# Substitutions in an antibody Fv against a DUF7718 protein

The target was a DUF7718 domain-containing protein from Chloroflexota, possibly one domain of a longer chain.

Target sequence: MKEQGQVLSIVVIQYEAFIEGKWRAIVRFDEAHGFFHRDVLSPSGEQKKIPQPAIDKNMALTDAITHIKQFWLTYRQNYEDRLHEK

Starting Fv (chains H: and L:, each numbered sequentially): VH: QVQLVQSGAEVKETGESLNISCKVSGNNFILYYISWVRQMPGNGLEWMGRIFPILSEINYRPSFQGHVTISADKSTSTAYLQWRSLKASDTAMYYCARSPEFGIVVSGSRRGMDIWGQGTMVTVSS VL: EIVMTQSPLTLPVTPGAPASISCRSSQSLLHRDGINLLDWYLQKPGQSPQLLIYLASVRASGVPDRFSGSGSGTDFTLKISRVEAEDVGVYYCMQSLELPDFGQGTRLEIK

All structures and binding outcomes here came from prediction, and none was measured.

## H:Gly103 to Tyr

This CDR-H3 substitution was predicted to be harmless, with no clear benefit. Glycine had formed a backbone hydrogen bond with the target's Glu16 (target residues carry no prefix). Tyrosine instead packed against Lys69 and Trp72 on a helix and hydrogen-bonded to Trp72, while H:Leu55 lost contact with Lys69. Gains and losses may have cancelled, and the starting Fv remained the working design.

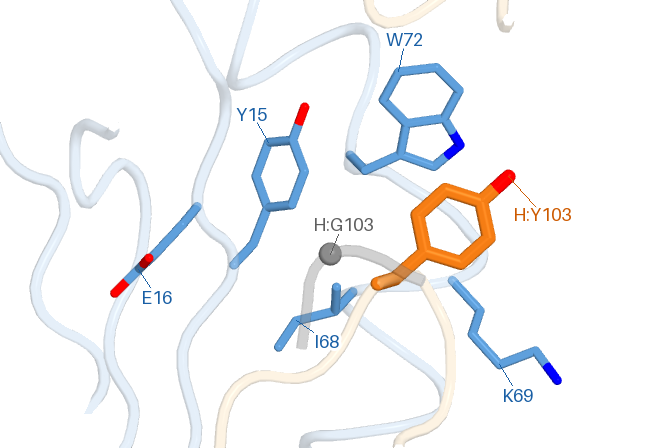
H:Gly103 to Tyr near Tyr15, Glu16, Lys69 and Trp72, with the old side chain gray, the new one orange and target residues blue. Throughout, dashed lines are the polar contacts of just the one model drawn; the text counts only contacts that most of the models share.

## H:Asn28 to Trp, H:Tyr33 to Gly and H:Ile54 to Tyr

The candidate was expected to be a much weaker binder and was dropped. In CDR-H1, H:Asn28 and H:Tyr33 had only grazed Val11 and Lys69, whereas H:Ile54 in CDR-H2 had nestled against Leu61, Thr62 and Ile65. No reliable complex emerged. Tyrosine may have crowded that helical patch, but any of the three could have been responsible.

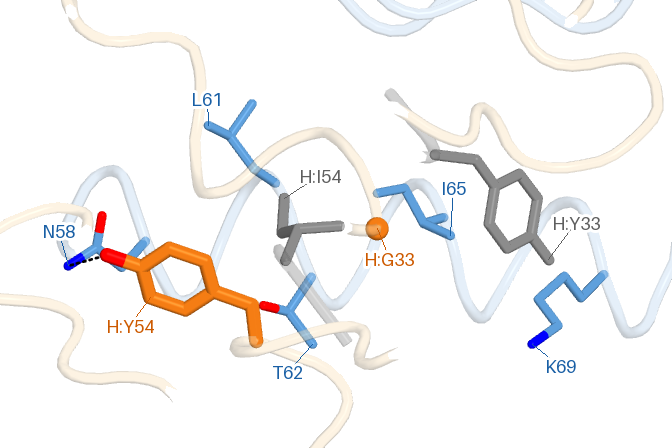
H:Ile54 to Tyr and H:Tyr33 to Gly, shown with Leu61, Thr62, Ile65 and Lys69.

## H:Gly103 to Leu and H:Val105 to Ile

With these CDR-H3 substitutions, the Fv was predicted to bind more tightly, and it became the working design. Leucine gave up glycine's bond to Glu16 but packed against Tyr15 and Trp72. Isoleucine kept valine's backbone hydrogen bond with Gln14 and its contact with Glu16. L:Asp33 also gained a hydrogen bond to Tyr15, and H:Leu31 reached Leu61, although L:Ile35 left Phe18. Burying leucine against aromatic rings plausibly helped, but neither substitution was tested alone.

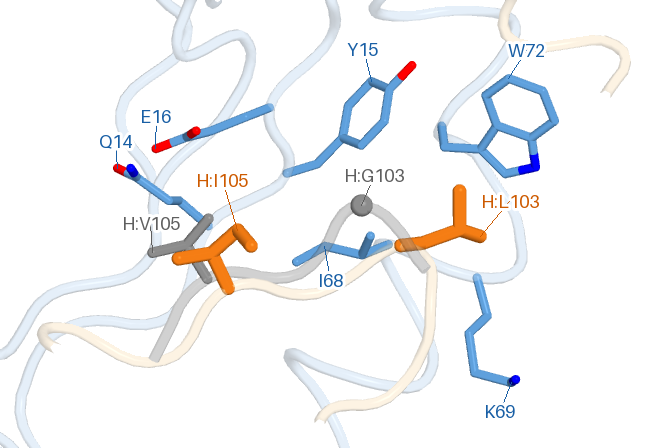
H:Gly103 to Leu and H:Val105 to Ile beside Gln14, Tyr15, Glu16 and Trp72.

## H:Asn28 to Phe, H:Leu31 to Phe and H:Ser107 to Lys

This candidate was predicted to bind more weakly and was set aside. In CDR-H1, H:Phe28 packed against Val11, and H:Phe31 added Ile65 to leucine's contacts with Ile13 and Leu61. In CDR-H3, however, serine's backbone hydrogen bond with Val12 disappeared, and lysine hardly met that residue. Poorer pairing with the target strand may have outweighed the extra hydrophobic contact.

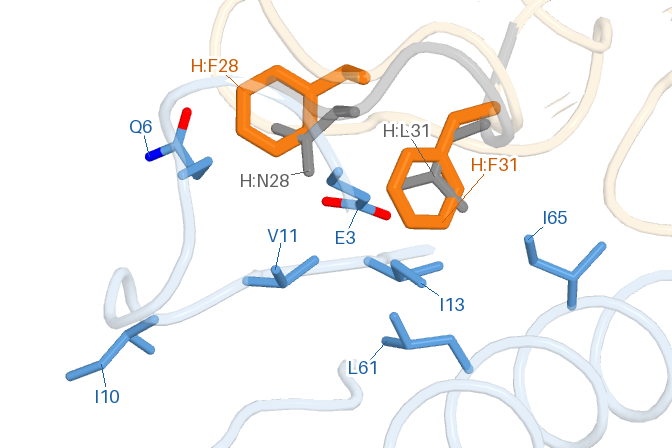
H:Leu31 to Phe and H:Asn28 to Phe near Val11, Ile13, Leu61 and Ile65.

## H:Gly108 to Leu and L:Arg32 to Glu

Together these were predicted to be very harmful, and neither was kept. H:Gly108 in CDR-H3 had made no lasting contact, while L:Arg32 in CDR-L1 had rested against Leu73. The candidate could not be placed with confidence. Losing glycine's flexibility could have distorted its loop, or the charge reversal could have unsettled CDR-L1.

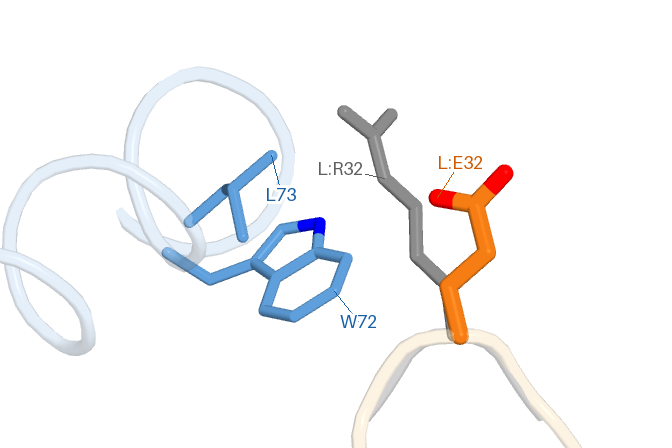
L:Arg32 to Glu near Trp72 and Leu73, with the candidate overlaid on the earlier design's pose.

## H:Leu103 to Tyr

Tyrosine at this CDR-H3 position was expected to make a weaker binder, so leucine stayed. The ring still packed against Tyr15 and Trp72, but L:Asp33 lost its packing against both. The larger side chain may have intruded on space shared with CDR-L1.

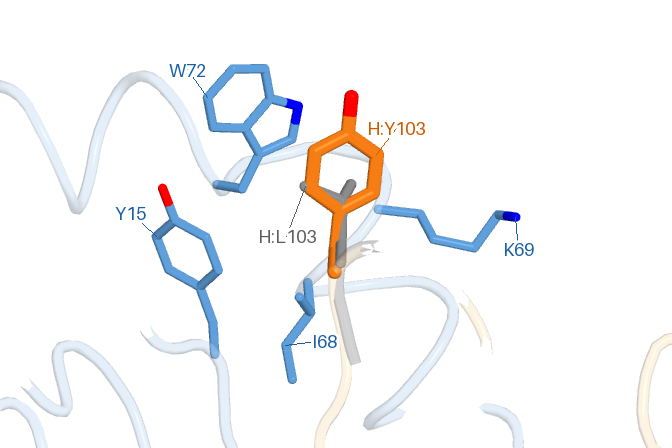
H:Leu103 to Tyr among Tyr15, Ile68, Lys69 and Trp72.

## H:Ile54 to Thr

The candidate was predicted to bind far more weakly and was discarded. Isoleucine had covered Leu61, Thr62 and Ile65 from CDR-H2, and with threonine no dependable pose was found. Threonine is also beta-branched but is smaller and polar, which suggested that this helical patch needed a substantial nonpolar partner.

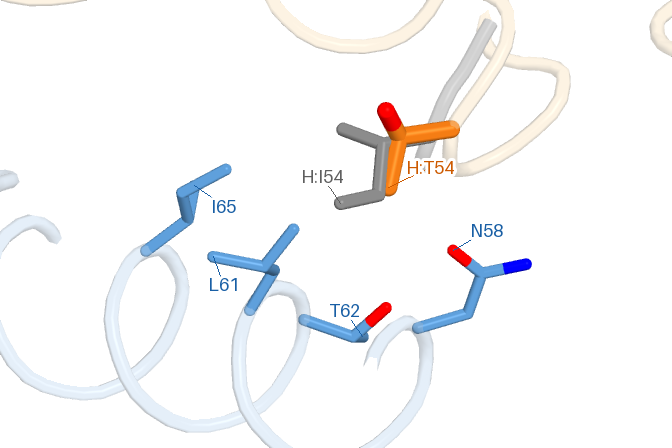
H:Ile54 to Thr near Leu61, Thr62 and Ile65, with the candidate overlaid on the earlier design's pose.

## H:Leu103 to Phe

Phenylalanine was predicted to be harmful here and was not adopted. Like tyrosine, it preserved the CDR-H3 contacts with Tyr15 and Trp72 while L:Asp33 lost its packing against Tyr15. Since phenylalanine lacks a hydroxyl, the ring's bulk or shape was the likelier problem in both cases.

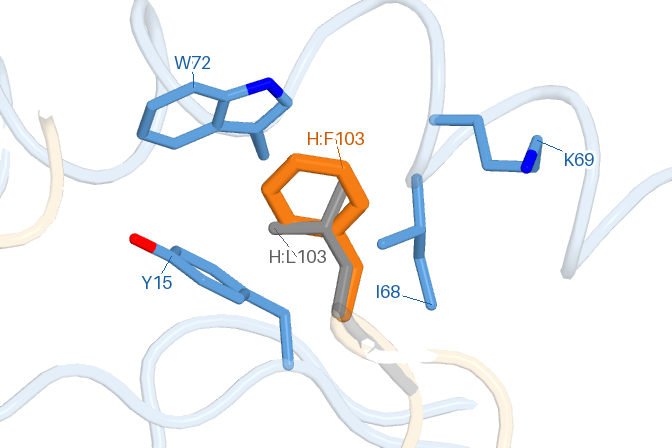
H:Leu103 to Phe among Tyr15, Ile68, Lys69 and Trp72.

## L:Asp33 to Leu

This CDR-L1 candidate was expected to be a weaker binder and was rejected. Aspartate had hydrogen-bonded to Tyr15, packed against Tyr15 and Trp72, and held Arg76 through a salt bridge and a backbone hydrogen bond. Leucine cannot make the side-chain polar interactions, and the Fv adopted a different pose, with leucine against Val12 and Gln14. Aspartate may therefore have helped orient the Fv.

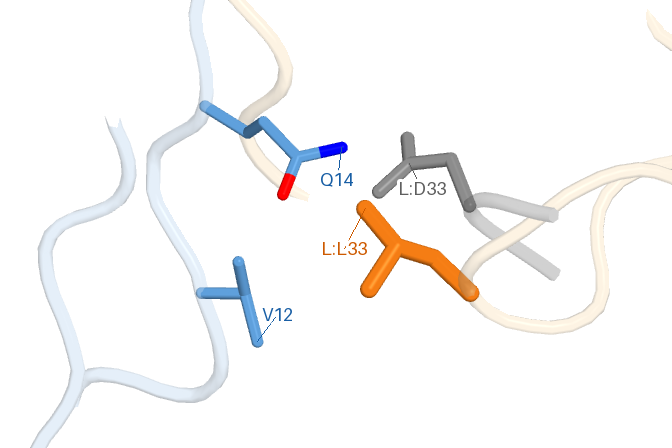
L:Asp33 to Leu near Val12 and Gln14, with the earlier binder overlaid on the new pose.

## H:Asn27 to Tyr, H:Leu31 to Phe and H:Ser107 to Leu

The combination was predicted to be strongly harmful, leaving the working design unchanged. In CDR-H1, H:Tyr27 lost asparagine's faint touch on Leu8, while H:Phe31 spread across Val11, Ile13, Leu61 and Ile65. In CDR-H3, H:Leu107 lost the backbone bond with Val12. Phenylalanine at H:31 had again coincided with losing that bond, so their effects could not be separated.

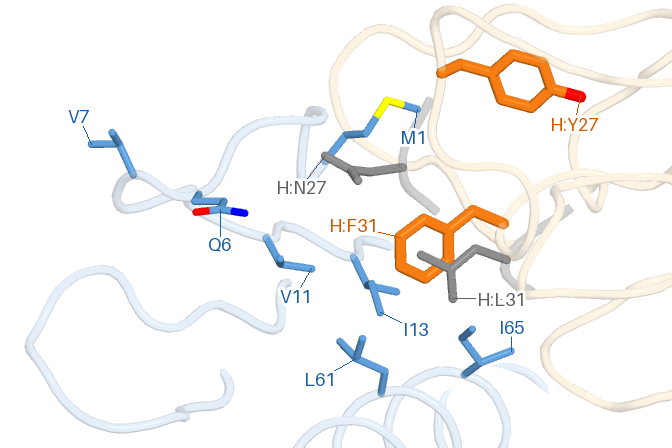
H:Leu31 to Phe and H:Asn27 to Tyr, shown with Val11, Ile13, Leu61 and Ile65.

## H:Asn27 to Gln, H:Ile105 to Gln and L:Asp33 to Tyr

This candidate was predicted to bind about as tightly as the working design and did not replace it. H:Gln27 still only brushed Leu8. H:Gln105 kept the backbone bond with Gln14 and added a hydrogen bond to the Glu16 backbone, although H:Ser107 lost its bond with Val12. L:Tyr33 traded aspartate's polar interactions for packing along Trp72, Arg76 and Glu80. The new contacts may have compensated, so the salt bridge did not appear indispensable.

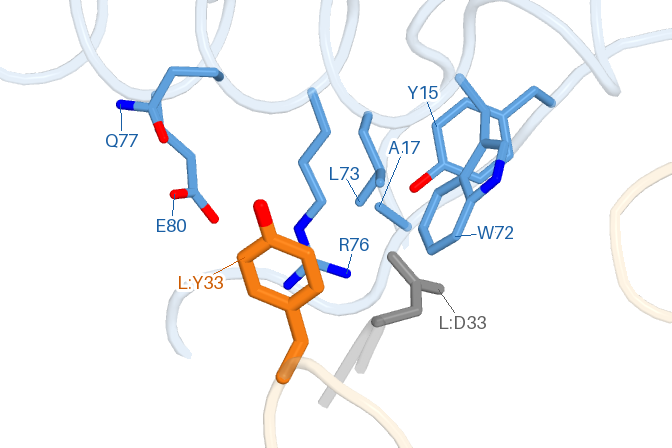
L:Asp33 to Tyr beside Tyr15, Trp72, Arg76 and Glu80.

## H:Tyr32 to Arg, H:Leu103 to Met and L:Asp33 to Ser

A much weaker binder was expected from these substitutions, and all were dropped. H:Tyr32 in CDR-H1 had no steady contact, but H:Leu103 and L:Asp33 had both engaged Tyr15 and Trp72. Changing both may have undone that cluster, though without a trustworthy pose the cause remained open.

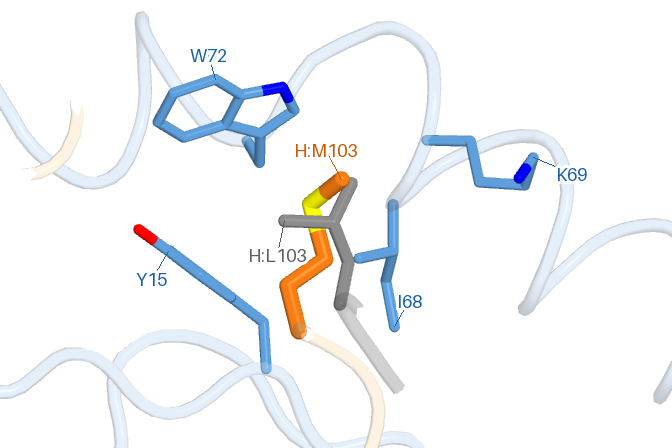
H:Leu103 to Met, shown with Tyr15, Ile68, Lys69 and Trp72.

## H:Asn28 to Leu, H:Tyr32 to Ile and H:Ile105 to Val

The candidate was predicted to bind more weakly and was not carried forward. In CDR-H1, H:Leu28 reached Met1 and H:Ile32 stayed clear of the target. In CDR-H3, valine reproduced isoleucine's contacts with Gln14 and Glu16. The contacts did not explain the decline.

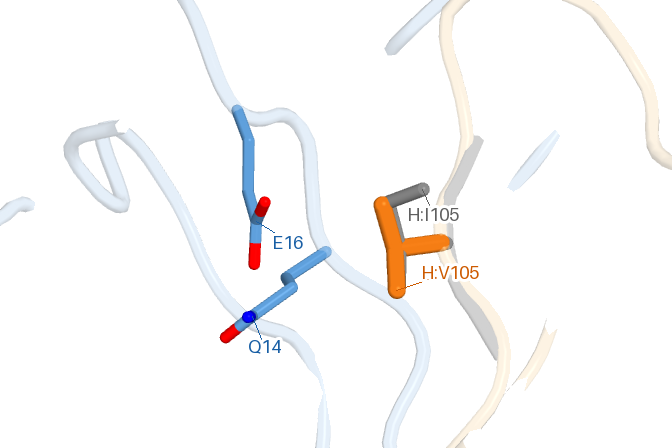
H:Ile105 to Val beside Gln14 and Glu16.

## H:Glu101 to Asp

Shortening this acidic CDR-H3 side chain was predicted to be helpful, and the candidate became the working design. The salt bridge with Lys69 persisted, and H:Ile105 gained packing against Gln14. Aspartate has one fewer methylene, so it may have held the same charge pair with less flexibility or let the loop settle closer.

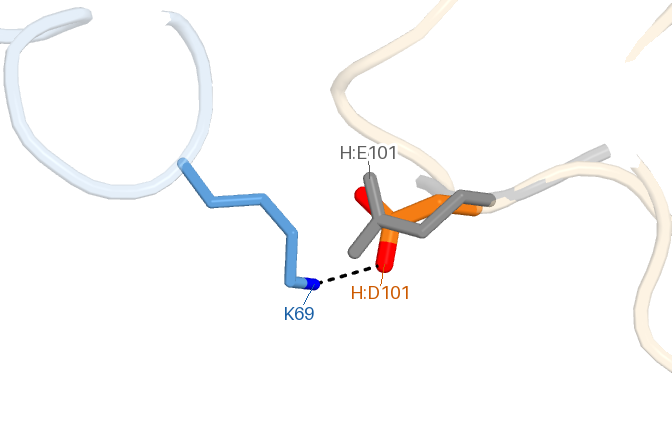
H:Glu101 to Asp beside Lys69.

## L:Val58 to Ser

This CDR-L2 substitution was predicted to be harmless but was not retained. Neither residue made steady contact with the target, consistent with a position outside the interface. New packing by H:Leu55 on Ile65 and L:Ile35 on Trp23 brought no clear gain.

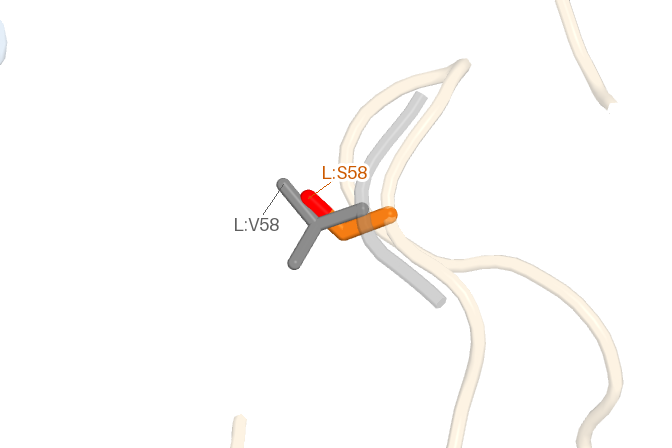
L:Val58 to Ser, with no target residue close enough to be drawn.

## H:Ile105 to Met, H:Ser107 to Asn and H:Arg111 to His

These CDR-H3 substitutions were expected to make neither a stronger nor a weaker binder, and the working design stood. Methionine matched isoleucine's contacts with Gln14 and Glu16. Asparagine kept the hydrogen bonds with Val12 and added one to the Ile10 backbone, while histidine lost arginine's packing against Trp23. Strand pairing relies on backbone atoms, which may explain the tolerance at H:105.

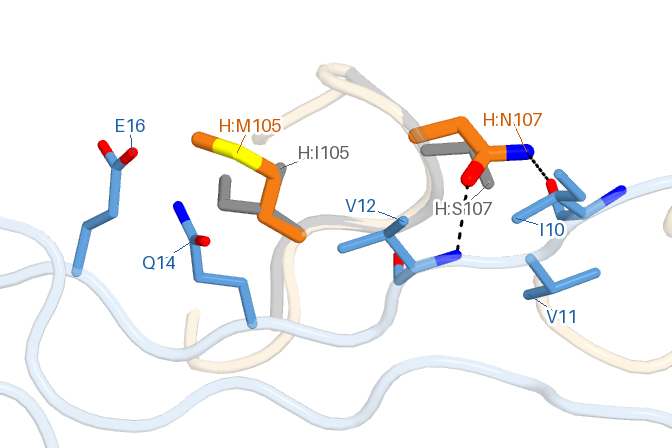
H:Ile105 to Met and H:Ser107 to Asn along Ile10, Val12, Gln14 and Glu16.

## H:Phe52 to Tyr, H:Pro100 to Asn and H:Phe102 to Lys

This candidate was expected to be a stronger binder and became the working design. In CDR-H2, tyrosine packed against Ile65 as phenylalanine had. Neither CDR-H3 position touched the target steadily, before or after. H:Ser107 gained packing against Val12, while H:Ile105 and H:Val106 lost theirs against Gln14 and Ile13. These shifts did not clearly explain the gain, which might have come from a change in loop shape.

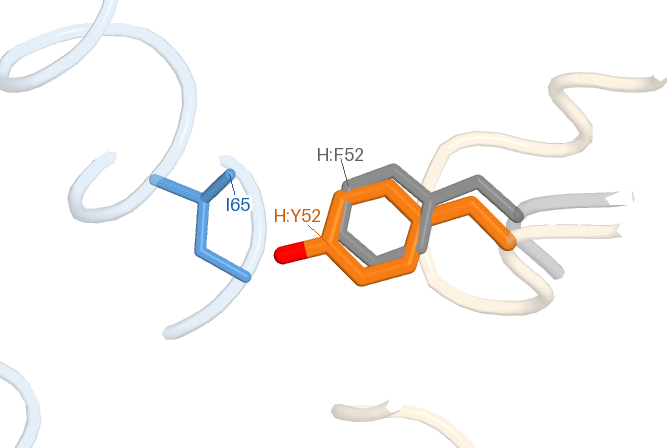
H:Phe52 to Tyr beside Ile65.

## H:Leu31 to Trp

Tryptophan in this CDR-H1 position was predicted to be severely harmful, and leucine was kept. Leucine had fitted against Ile13 on the strand and Leu61 on the helix, whereas the candidate had no credible pose. The indole was probably too large for that junction.

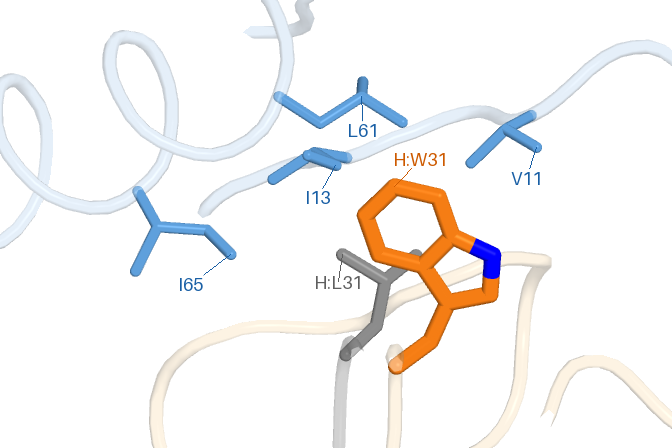
H:Leu31 to Trp near Val11, Ile13, Leu61 and Ile65.

## The final design

The best design carried H:Phe52 to Tyr, H:Pro100 to Asn, H:Glu101 to Asp, H:Phe102 to Lys, H:Gly103 to Leu and H:Val105 to Ile. It was predicted to bind far more tightly than the starting Fv, although confidence in its modelled interface was only moderate.

Final sequence: VH: QVQLVQSGAEVKETGESLNISCKVSGNNFILYYISWVRQMPGNGLEWMGRIYPILSEINYRPSFQGHVTISADKSTSTAYLQWRSLKASDTAMYYCARSNDKLIIVSGSRRGMDIWGQGTMVTVSS VL: EIVMTQSPLTLPVTPGAPASISCRSSQSLLHRDGINLLDWYLQKPGQSPQLLIYLASVRASGVPDRFSGSGSGTDFTLKISRVEAEDVGVYYCMQSLELPDFGQGTRLEIK

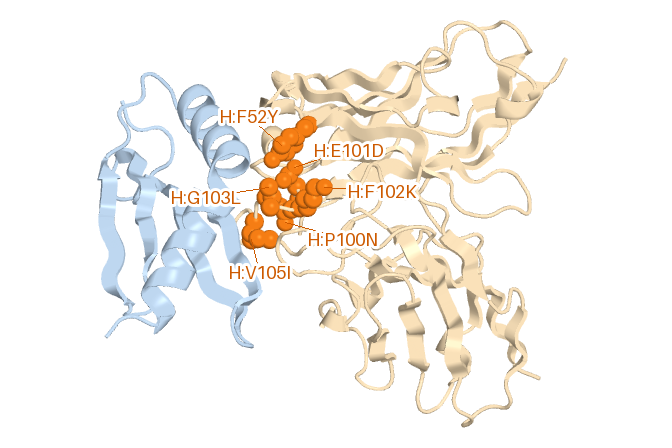
The final complex, with the target pale blue, the binder pale orange and side chains that differ from the start as orange spheres.

## What this target wants from a binder

The predictions favored medium-sized aliphatic side chains at the hydrophobic sites: H:Leu31 against Ile13 and Leu61, H:Ile54 against Leu61, Thr62 and Ile65, and H:Leu103 against Tyr15 and Trp72. H:Tyr52, H:Leu55 and H:Ile104 completed the cover over Ile65, while L:His31 and L:Arg32 lay against Trp72, and H:Arg111 and L:Leu55 against Trp23.

They also favored acids facing the helix's basic residues, with aspartate preferred to glutamate at H:101 opposite Lys69. L:Asp33 linked Arg76 with Tyr15, and tyrosine there was tolerated within one combination. Along the strand, CDR-H3 paired with Gln14 through H:105, which accepted varied side chains, and with Val12 through H:107, where small polar serine or asparagine could keep the bond.

The predictions argued against tryptophan at H:31, threonine at H:54, phenylalanine or tyrosine in place of H:Leu103, and leucine at L:33. Phenylalanine at H:31 and lysine or leucine at H:107 were also suspect, though tested only in combinations. Extra contact from a larger side chain was not enough to improve predicted binding when neighboring interactions were lost.